Q: What is the target?

A: It is a Bacteroides large polyvalent protein-associated domain-containing protein, possibly just one domain of it. The site is mostly helical, with some loop residues, and the binder is a 124-residue nanobody. Structures and binding outcomes here all come from computation, not experiment.

Q: The target sequence is: MNKMTKNNIAMINREPGFRYRLLSRLQSDCDYYLGNGNRCKKHLWAGDEQEQINLMIELHNSFGPDKKPEWLTMDEILEYRNKMVATT

The starting nanobody is: QVQLVESGGGLVQPGGSLRLSCAASGFDLDLYSMGWFRQDPGKEREFVAALSGVFGVTAYADSVKGRFTISRDNAKNTLYLQMNNPKPEDTAVYYCARIGNIGSSNTVSNVEYWGQGTQVTVSS

The predicted pose of the binder on its target:
């Protein structure tokens, strides 16, 4: 298991406040990447489109059904994936 | 609604093999962390194996490493546990589970949904 994957597993096990703030930061980075950031992956928290999306998916899943953030749905995360990550 | 339905349990000889299946419905299995747990009568459920949703990692209990393999078929929305070289101590009810997050503990406290269980009996 590589160092990035170990760090990501540690983050999804942090307290809920941290996980909400990180997920919000990841979304903001995606919005910038798709807009004024001109698709520059250096502006992504994870530094890589697929790793960014994978962390967002796992963070979102780490919340139970009644604890999901009101401001981000799984469908929206998957739409970021469609716009940011090559399908092949 | 989330449902997990295990199948493939039964009697197996020591040194043989058996594959358990878990058909998932109500969610896309490829987005979620999944696990297998097992239980002896009168004891707590114990962790067997887990597979992360998108991180690409697996975890195994020490007692099954090298013998059991967790996998999935996303097209069939089905999780598997391949049990090679089973031993009498592997006799238990096996449960499929959806886990909120894959972590270092992989305990029952991380389980969001349980299947009904399937009995595996390894003859002596």
């Amino acid at each position: 298991m590589n160092k990035m994957t170990k760090n990501n597993i540690a983050m999804i096990n942090r307290e809920p406040g941290f996980r909400y703030r990180l997920l919000s930061r990841l979304q903001s980075d995606c919005d910038y990447y798709l807009g004024n950031g001109n698709r520059c992956k250096k502006h992504l928290w994870a530094g890589d489109e697929q790793e960014q999306i994978n962390l967002m998916i796992e963070l979102h899943n780490s919340f139970g059904p009644d604890k999901k953030p009101e401001w981000l749905t799984m469908d929206e995360i998957l739409e970021y994936r469609n716009k940011m990550v090559a399908t092949t | 609604q989330v449902q997990l339905v295990e199948s493939g349990g039964g009697l197996v000889q020591p040194g043989g093999s058996l594959r358990l299946s878990c058909a998932a419905s109500g969610f896309d299995l490829d987005l979620y962390s999944m696990g297998w747990f097992r239980q002896d009568p009168g004891k707590e459920r114990e962790f067997v194996a887990a597979l992360s949703g998108v991180f690409g990692v697996t975890a195994y209990a020490d007692s099954v490493k090298g013998r059991f393999t967790i996998s999935r078929d996303n097209a069939k929305n089905t999780l598997y546990l391949q049990m090679n070289n089973p031993k009498p101590e592997d006799t238990a009810v096996y449960y499929c589970a959806r886990i909120g997050n894959i972590g270092s503990s992989n305990t029952v406290s991380n389980v969001e949904y349980w299947g009904q269980g399937t009995q595996v009996t390894v003859s002596s």

Numbering each chain sequentially, how do they meet?

A: The binder's Phe55, in CDR2, lies among the target's Asn8, Ile9, Ile12, Asn54, Leu55 and Glu58. In CDR1, Leu31 and Tyr32 meet the target's Asn61, and in CDR3, Asn101 reaches the target's Ile12 and Asn13. This design is the first reference.

Q: Is the binder variant S52G likely to gain or lose affinity?

A: Likely to lose a great deal. Ser52, in CDR2, only grazes the target's Glu58, yet with glycine no reliable binding mode emerges. Serine may help shape the loop. The reference stays.

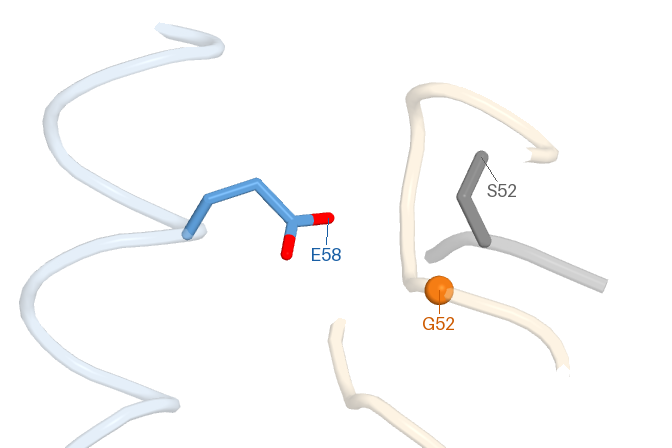
S52G beside the target's Glu58, with the old side chain gray, the new one orange and target residues blue. Only one of the repeated predictions is pictured each time, with dashes for its possible hydrogen bonds; a bond that most other predictions lack is treated as absent in the text.

Q: Is V54R an improvement over the reference?

A: No, it's a large predicted step backward. Val54 rests against the target's Asn54, Ile57 and Glu58, and its backbone hydrogen-bonds to Asn54 and Glu58. The variant finds no convincing placement, perhaps because arginine is too long for this close fit.

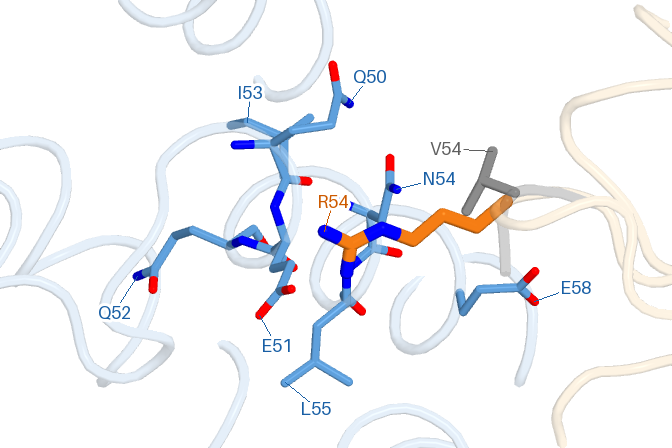
V54R laid onto the earlier pose, with target residues including Asn54, Leu55 and Glu58.

Q: How does I102S bind compared with the reference?

A: Far more weakly, by prediction. Ile102, in CDR3, only brushes the target's Ile9, Ile12 and Asn13, but serine leaves the complex uncertain. Such light contacts hardly explain the loss; isoleucine may support the loop itself.

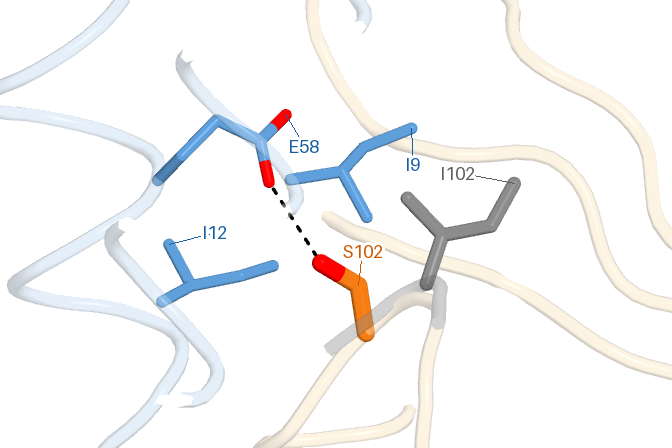
I102S with the target's Ile9, Ile12 and Glu58.

Q: Should E112T gain or lose affinity?

A: It is likely to gain, and becomes the reference. Glu112, in CDR3, skims the target's Asn61, Phe63 and Gly64, while threonine makes no lasting contact. No new interaction explains the gain, though shedding a charge near this acidic site may help.

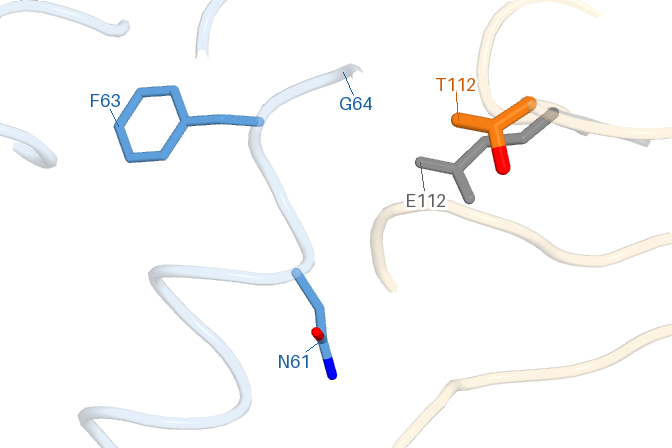
E112T with the target's Asn61, Phe63 and Gly64.

Q: Does S33Y with G100R improve on the reference?

A: No, it's modelled as far worse. Ser33, in CDR1, hydrogen-bonds to the target's Glu58, and Gly100 makes a backbone-to-backbone hydrogen bond with the target's Ser62. The variant has no dependable pose. Either bulky replacement could be responsible.

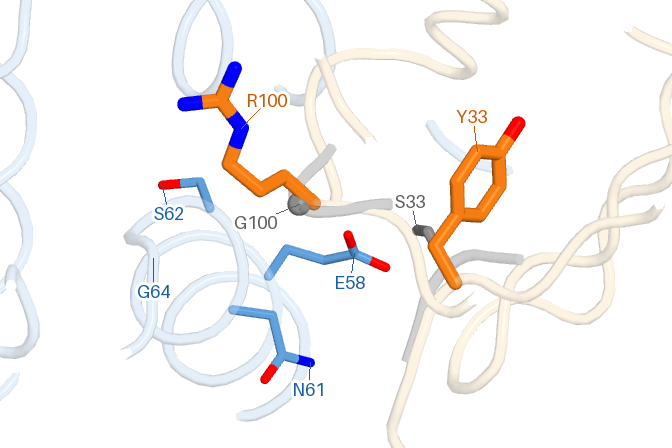
S33Y and G100R with the target's Glu58, Asn61, Ser62 and Gly64.

Q: Describe how F55Y with I102V binds.

A: It is predicted to bind much more weakly. Phe55 nestles against the target's Ile9, Ile12 and Leu55, and Ile102's backbone now hydrogen-bonds to the target's Asn13. Adding a hydroxyl to one and trimming the other leaves the docking unresolved, with the blame unclear.

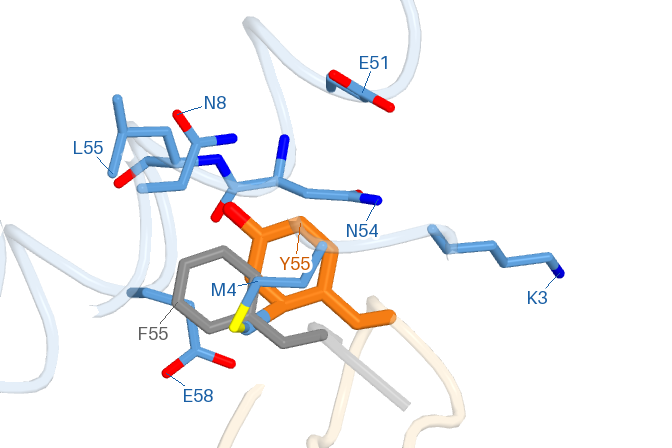
F55Y with target residues including Asn8, Asn54, Leu55 and Glu58.

Q: Is S52K with G103R likely to gain or lose affinity?

A: Likely to lose heavily. Ser52 sits lightly by the target's Glu58, and Gly103 by the target's Ile9 and Asn13. No trustworthy complex forms in the model. Positive charges might seem attractive near Glu58, but these long side chains may not fit.

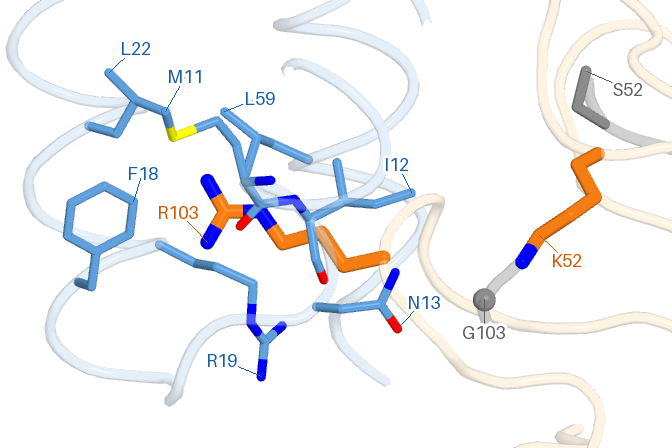
G103R and S52K laid onto the earlier pose, with target residues including Ile12, Asn13 and Phe18.

Q: Is S104D an improvement?

A: No, the prediction is a major setback. Ser104, in CDR3, has no stable contact with the target, yet aspartate leaves the binder without a clear position. The contacts don't explain this.

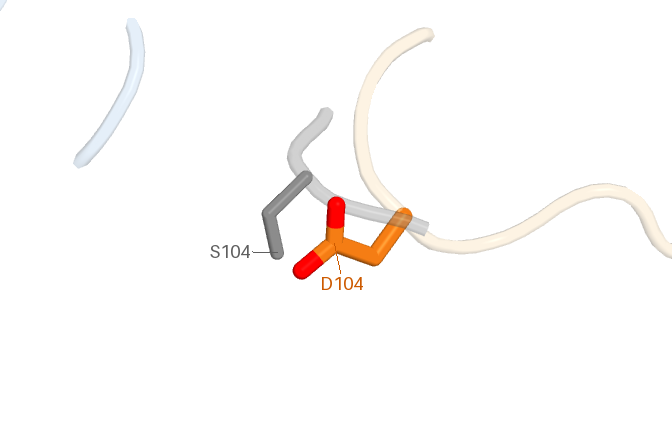
S104D, with no target residue close enough to be drawn.

Q: How does F55Y alone compare with the reference?

A: It is expected to bind far more weakly. Phe55's contacts with the target's Asn8, Ile9, Ile12, Leu55 and Glu58 give way to an uncertain pose. In this design, the added hydroxyl may be hard to accommodate.

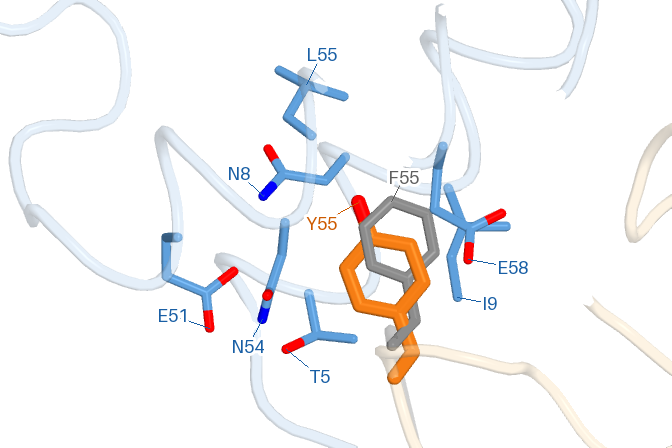
F55Y with target residues including Ile9, Leu55 and Glu58.

Q: Would N101T gain or lose affinity?

A: Likely neither; affinity probably holds. Threonine keeps Asn101's contact with the target's Ile12, drops its hydrogen bond to Asn13 and adds contact with Ser62. The exchange seems even, and the reference stays.

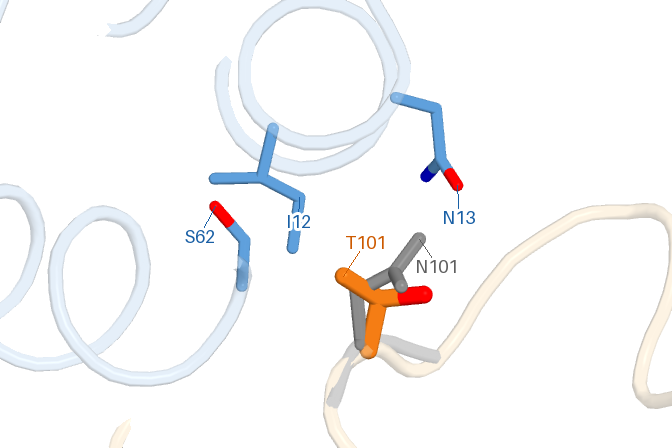
N101T with the target's Ile12, Asn13 and Ser62.

Q: Is S33R with Y113F an improvement?

A: No, it's computed to be much worse. The edits remove the Ser33 hydroxyl that bonds to the target's Glu58 and the hydroxyl of Tyr113, a CDR3 residue just reaching the target's Pro65. No credible pose results, and the edits can't be separated.

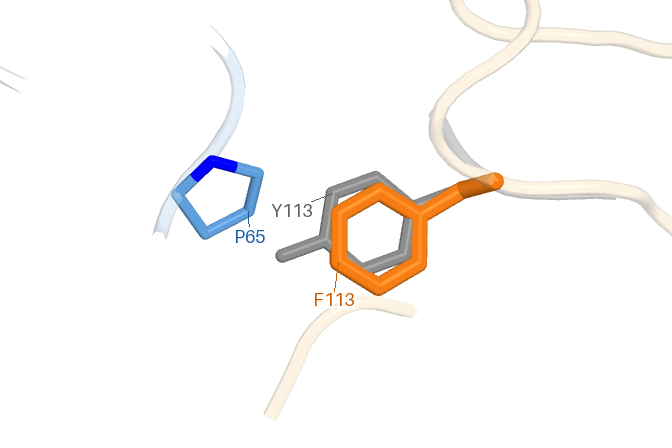
Y113F laid onto the earlier pose, beside the target's Pro65.

Q: Describe how N101Y binds against the reference.

A: More weakly, in the prediction. Like threonine, tyrosine touches the target's Ile12 and Ser62 and gives up the bond to Asn13. Here, though, Ile102's backbone also loses its bond to Asn13, suggesting that the larger ring shifts the loop without compensation.

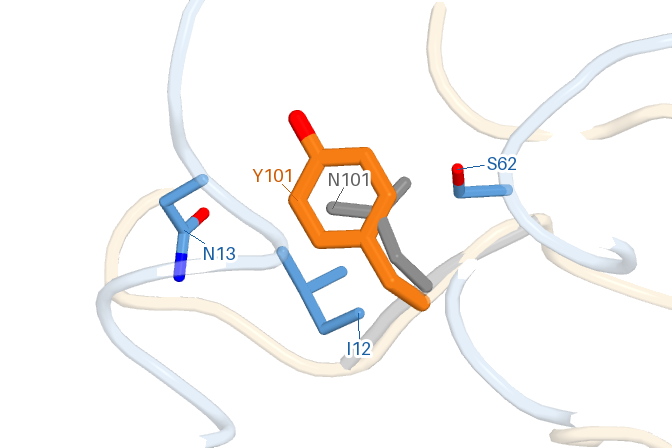
N101Y with the target's Ile12, Asn13 and Ser62.

Q: Is G100L with G103F likely to gain or lose affinity?

A: Likely to gain, and both edits carry forward. Leu100 leans on the target's Ser62, replacing glycine's backbone bond, and Phe103 covers the target's Ile9 and Asn13, which glycine only grazed. Phe55 also reaches the target's Thr5. The added nonpolar surface apparently outweighs losing Val57's contact with Ile9 and Ile102's bond to Asn13, though neither edit can be credited alone.

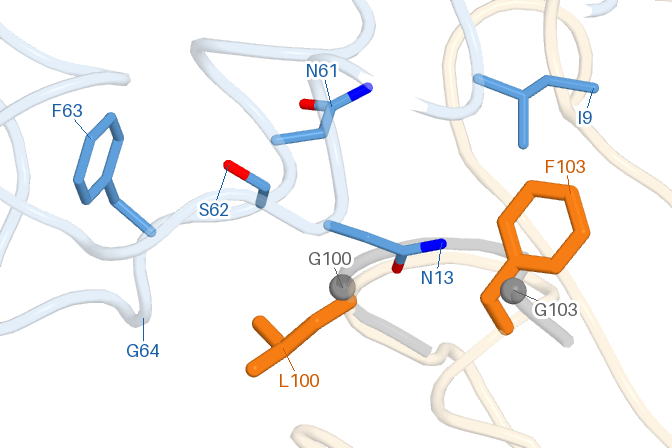
G100L and G103F with target residues including Ile9, Asn13 and Ser62.

Q: Does S52Y with Y113F improve on the reference?

A: No, it's a large step backward in the model, with no settled pose. Ser52 lies at the edge of the target's Glu58, while Tyr113 now makes no consistent target contact. Crowding at position 52 is plausible, but Y113F may contribute.

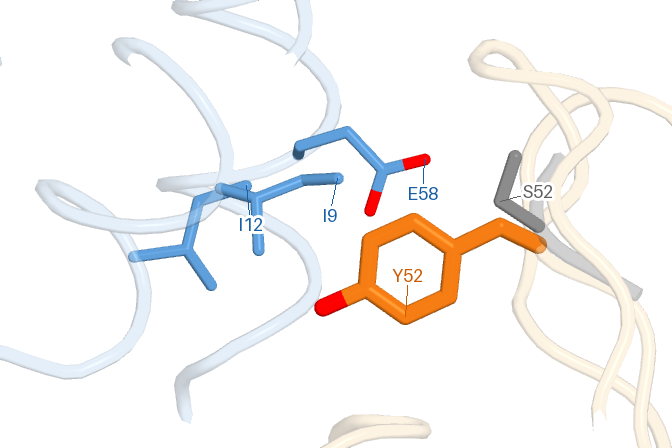
S52Y with the target's Ile9, Ile12 and Glu58.

Q: How does Y32I with L100Q bind by comparison?

A: Its predicted binding is far weaker. Tyr32 lies against the target's Asn61 and Leu100 against the target's Ser62, and the variant cannot be placed reliably. Losing the ring, making position 100 polar, or both may undo this packing.

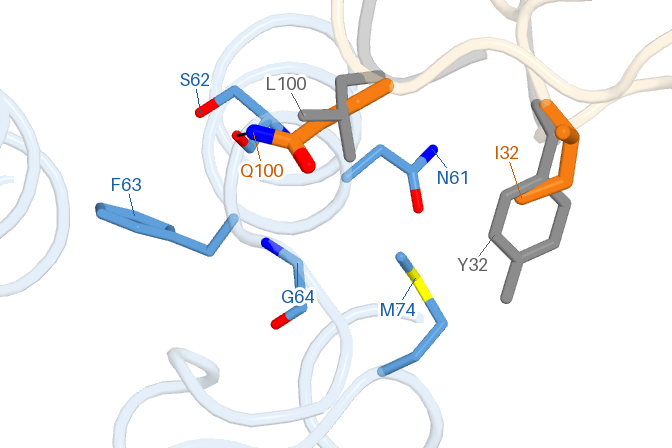
L100Q and Y32I with target residues including Asn61, Ser62 and Met74.

Q: Should F55Y with N101T gain or lose affinity?

A: It is likely to gain greatly, and becomes the reference. Tyr55 keeps the ring's contacts with the target's Thr5, Ile9, Asn54 and Glu58, loses Asn8, and hydrogen-bonds to the target's Leu55 backbone. Thr101 still touches the target's Ile12 and now hydrogen-bonds to Glu58, which Phe103 reaches as Val54 lets go.

Earlier, F55Y alone fares badly and N101T is neutral. They may need each other, or the Leu100 and Phe103 added since.

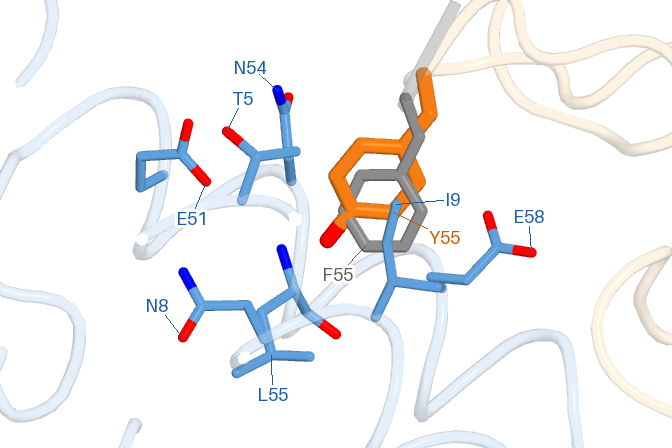
F55Y with target residues including Thr5, Ile9, Leu55 and Glu58.

Q: Is Y55H with T112Y an improvement?

A: No, it's predicted to be far worse. His55 keeps only the target's Thr5 and Glu58, losing Ile9, Asn54 and the Leu55 bond. Tyr112 meets the target's Gly64 and Pro65, where threonine only brushes Pro65. At Glu58, the binder's Ser52 and Val54 gain interactions while Thr101 and Phe103 lose theirs. The shorter ring may underfill its niche, though T112Y could share the blame.

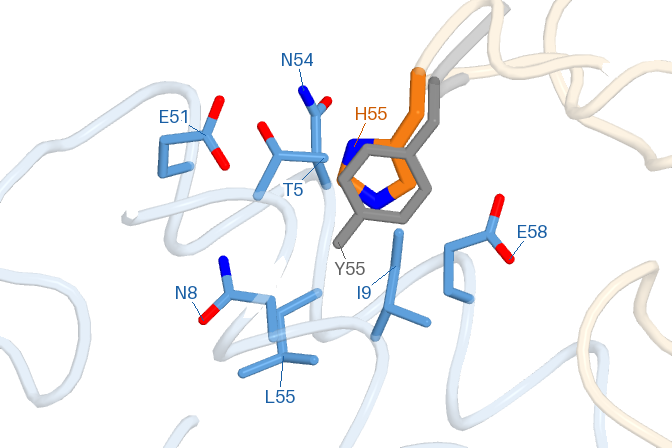
Y55H with target residues including Thr5, Ile9, Leu55 and Glu58.

Q: Which design is best overall?

A: The one carrying F55Y, G100L, N101T, G103F and E112T. It is predicted to bind far better than the start, with a confidently modelled interface.

Its sequence is: QVQLVESGGGLVQPGGSLRLSCAASGFDLDLYSMGWFRQDPGKEREFVAALSGVYGVTAYADSVKGRFTISRDNAKNTLYLQMNNPKPEDTAVYYCARILTIFSSNTVSNVTYWGQGTQVTVSS

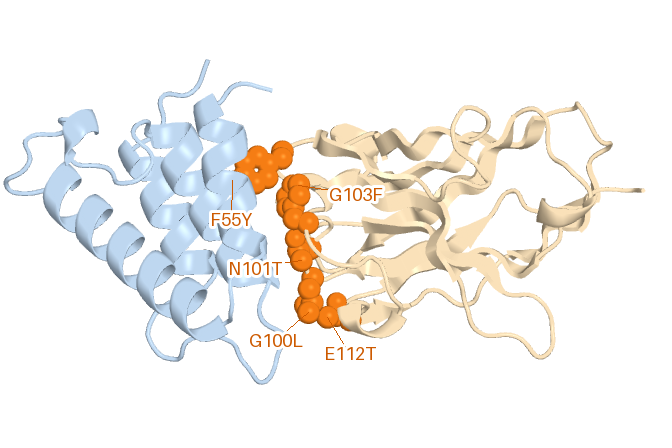
The final complex, with the target pale blue, the binder pale orange and side chains that differ from the start as orange spheres.

Q: What does this target want from a binder?

A: The predictions favor aromatic rings at binder positions 55 and 103, against the target's Ile9 and Glu58. Tyrosine at 55 can bond to the target's Leu55 backbone, but is favored only alongside Leu100, Thr101 and Phe103. Position 101 suits a compact hydroxyl side chain that reaches the target's Glu58, and 100 suits leucine over the target's Ser62 and Gly64. The binder's Leu31 and Tyr32 hold the target's Asn61, while Val54 fits against its Asn54 and Ile57.

They also favor keeping the binder's Ser33, Ser52, Ile102 and Ser104, with threonine rather than glutamate at 112. They disfavor tyrosine at 101 and every variant that adds a charge, even a positive one near the target's Glu58.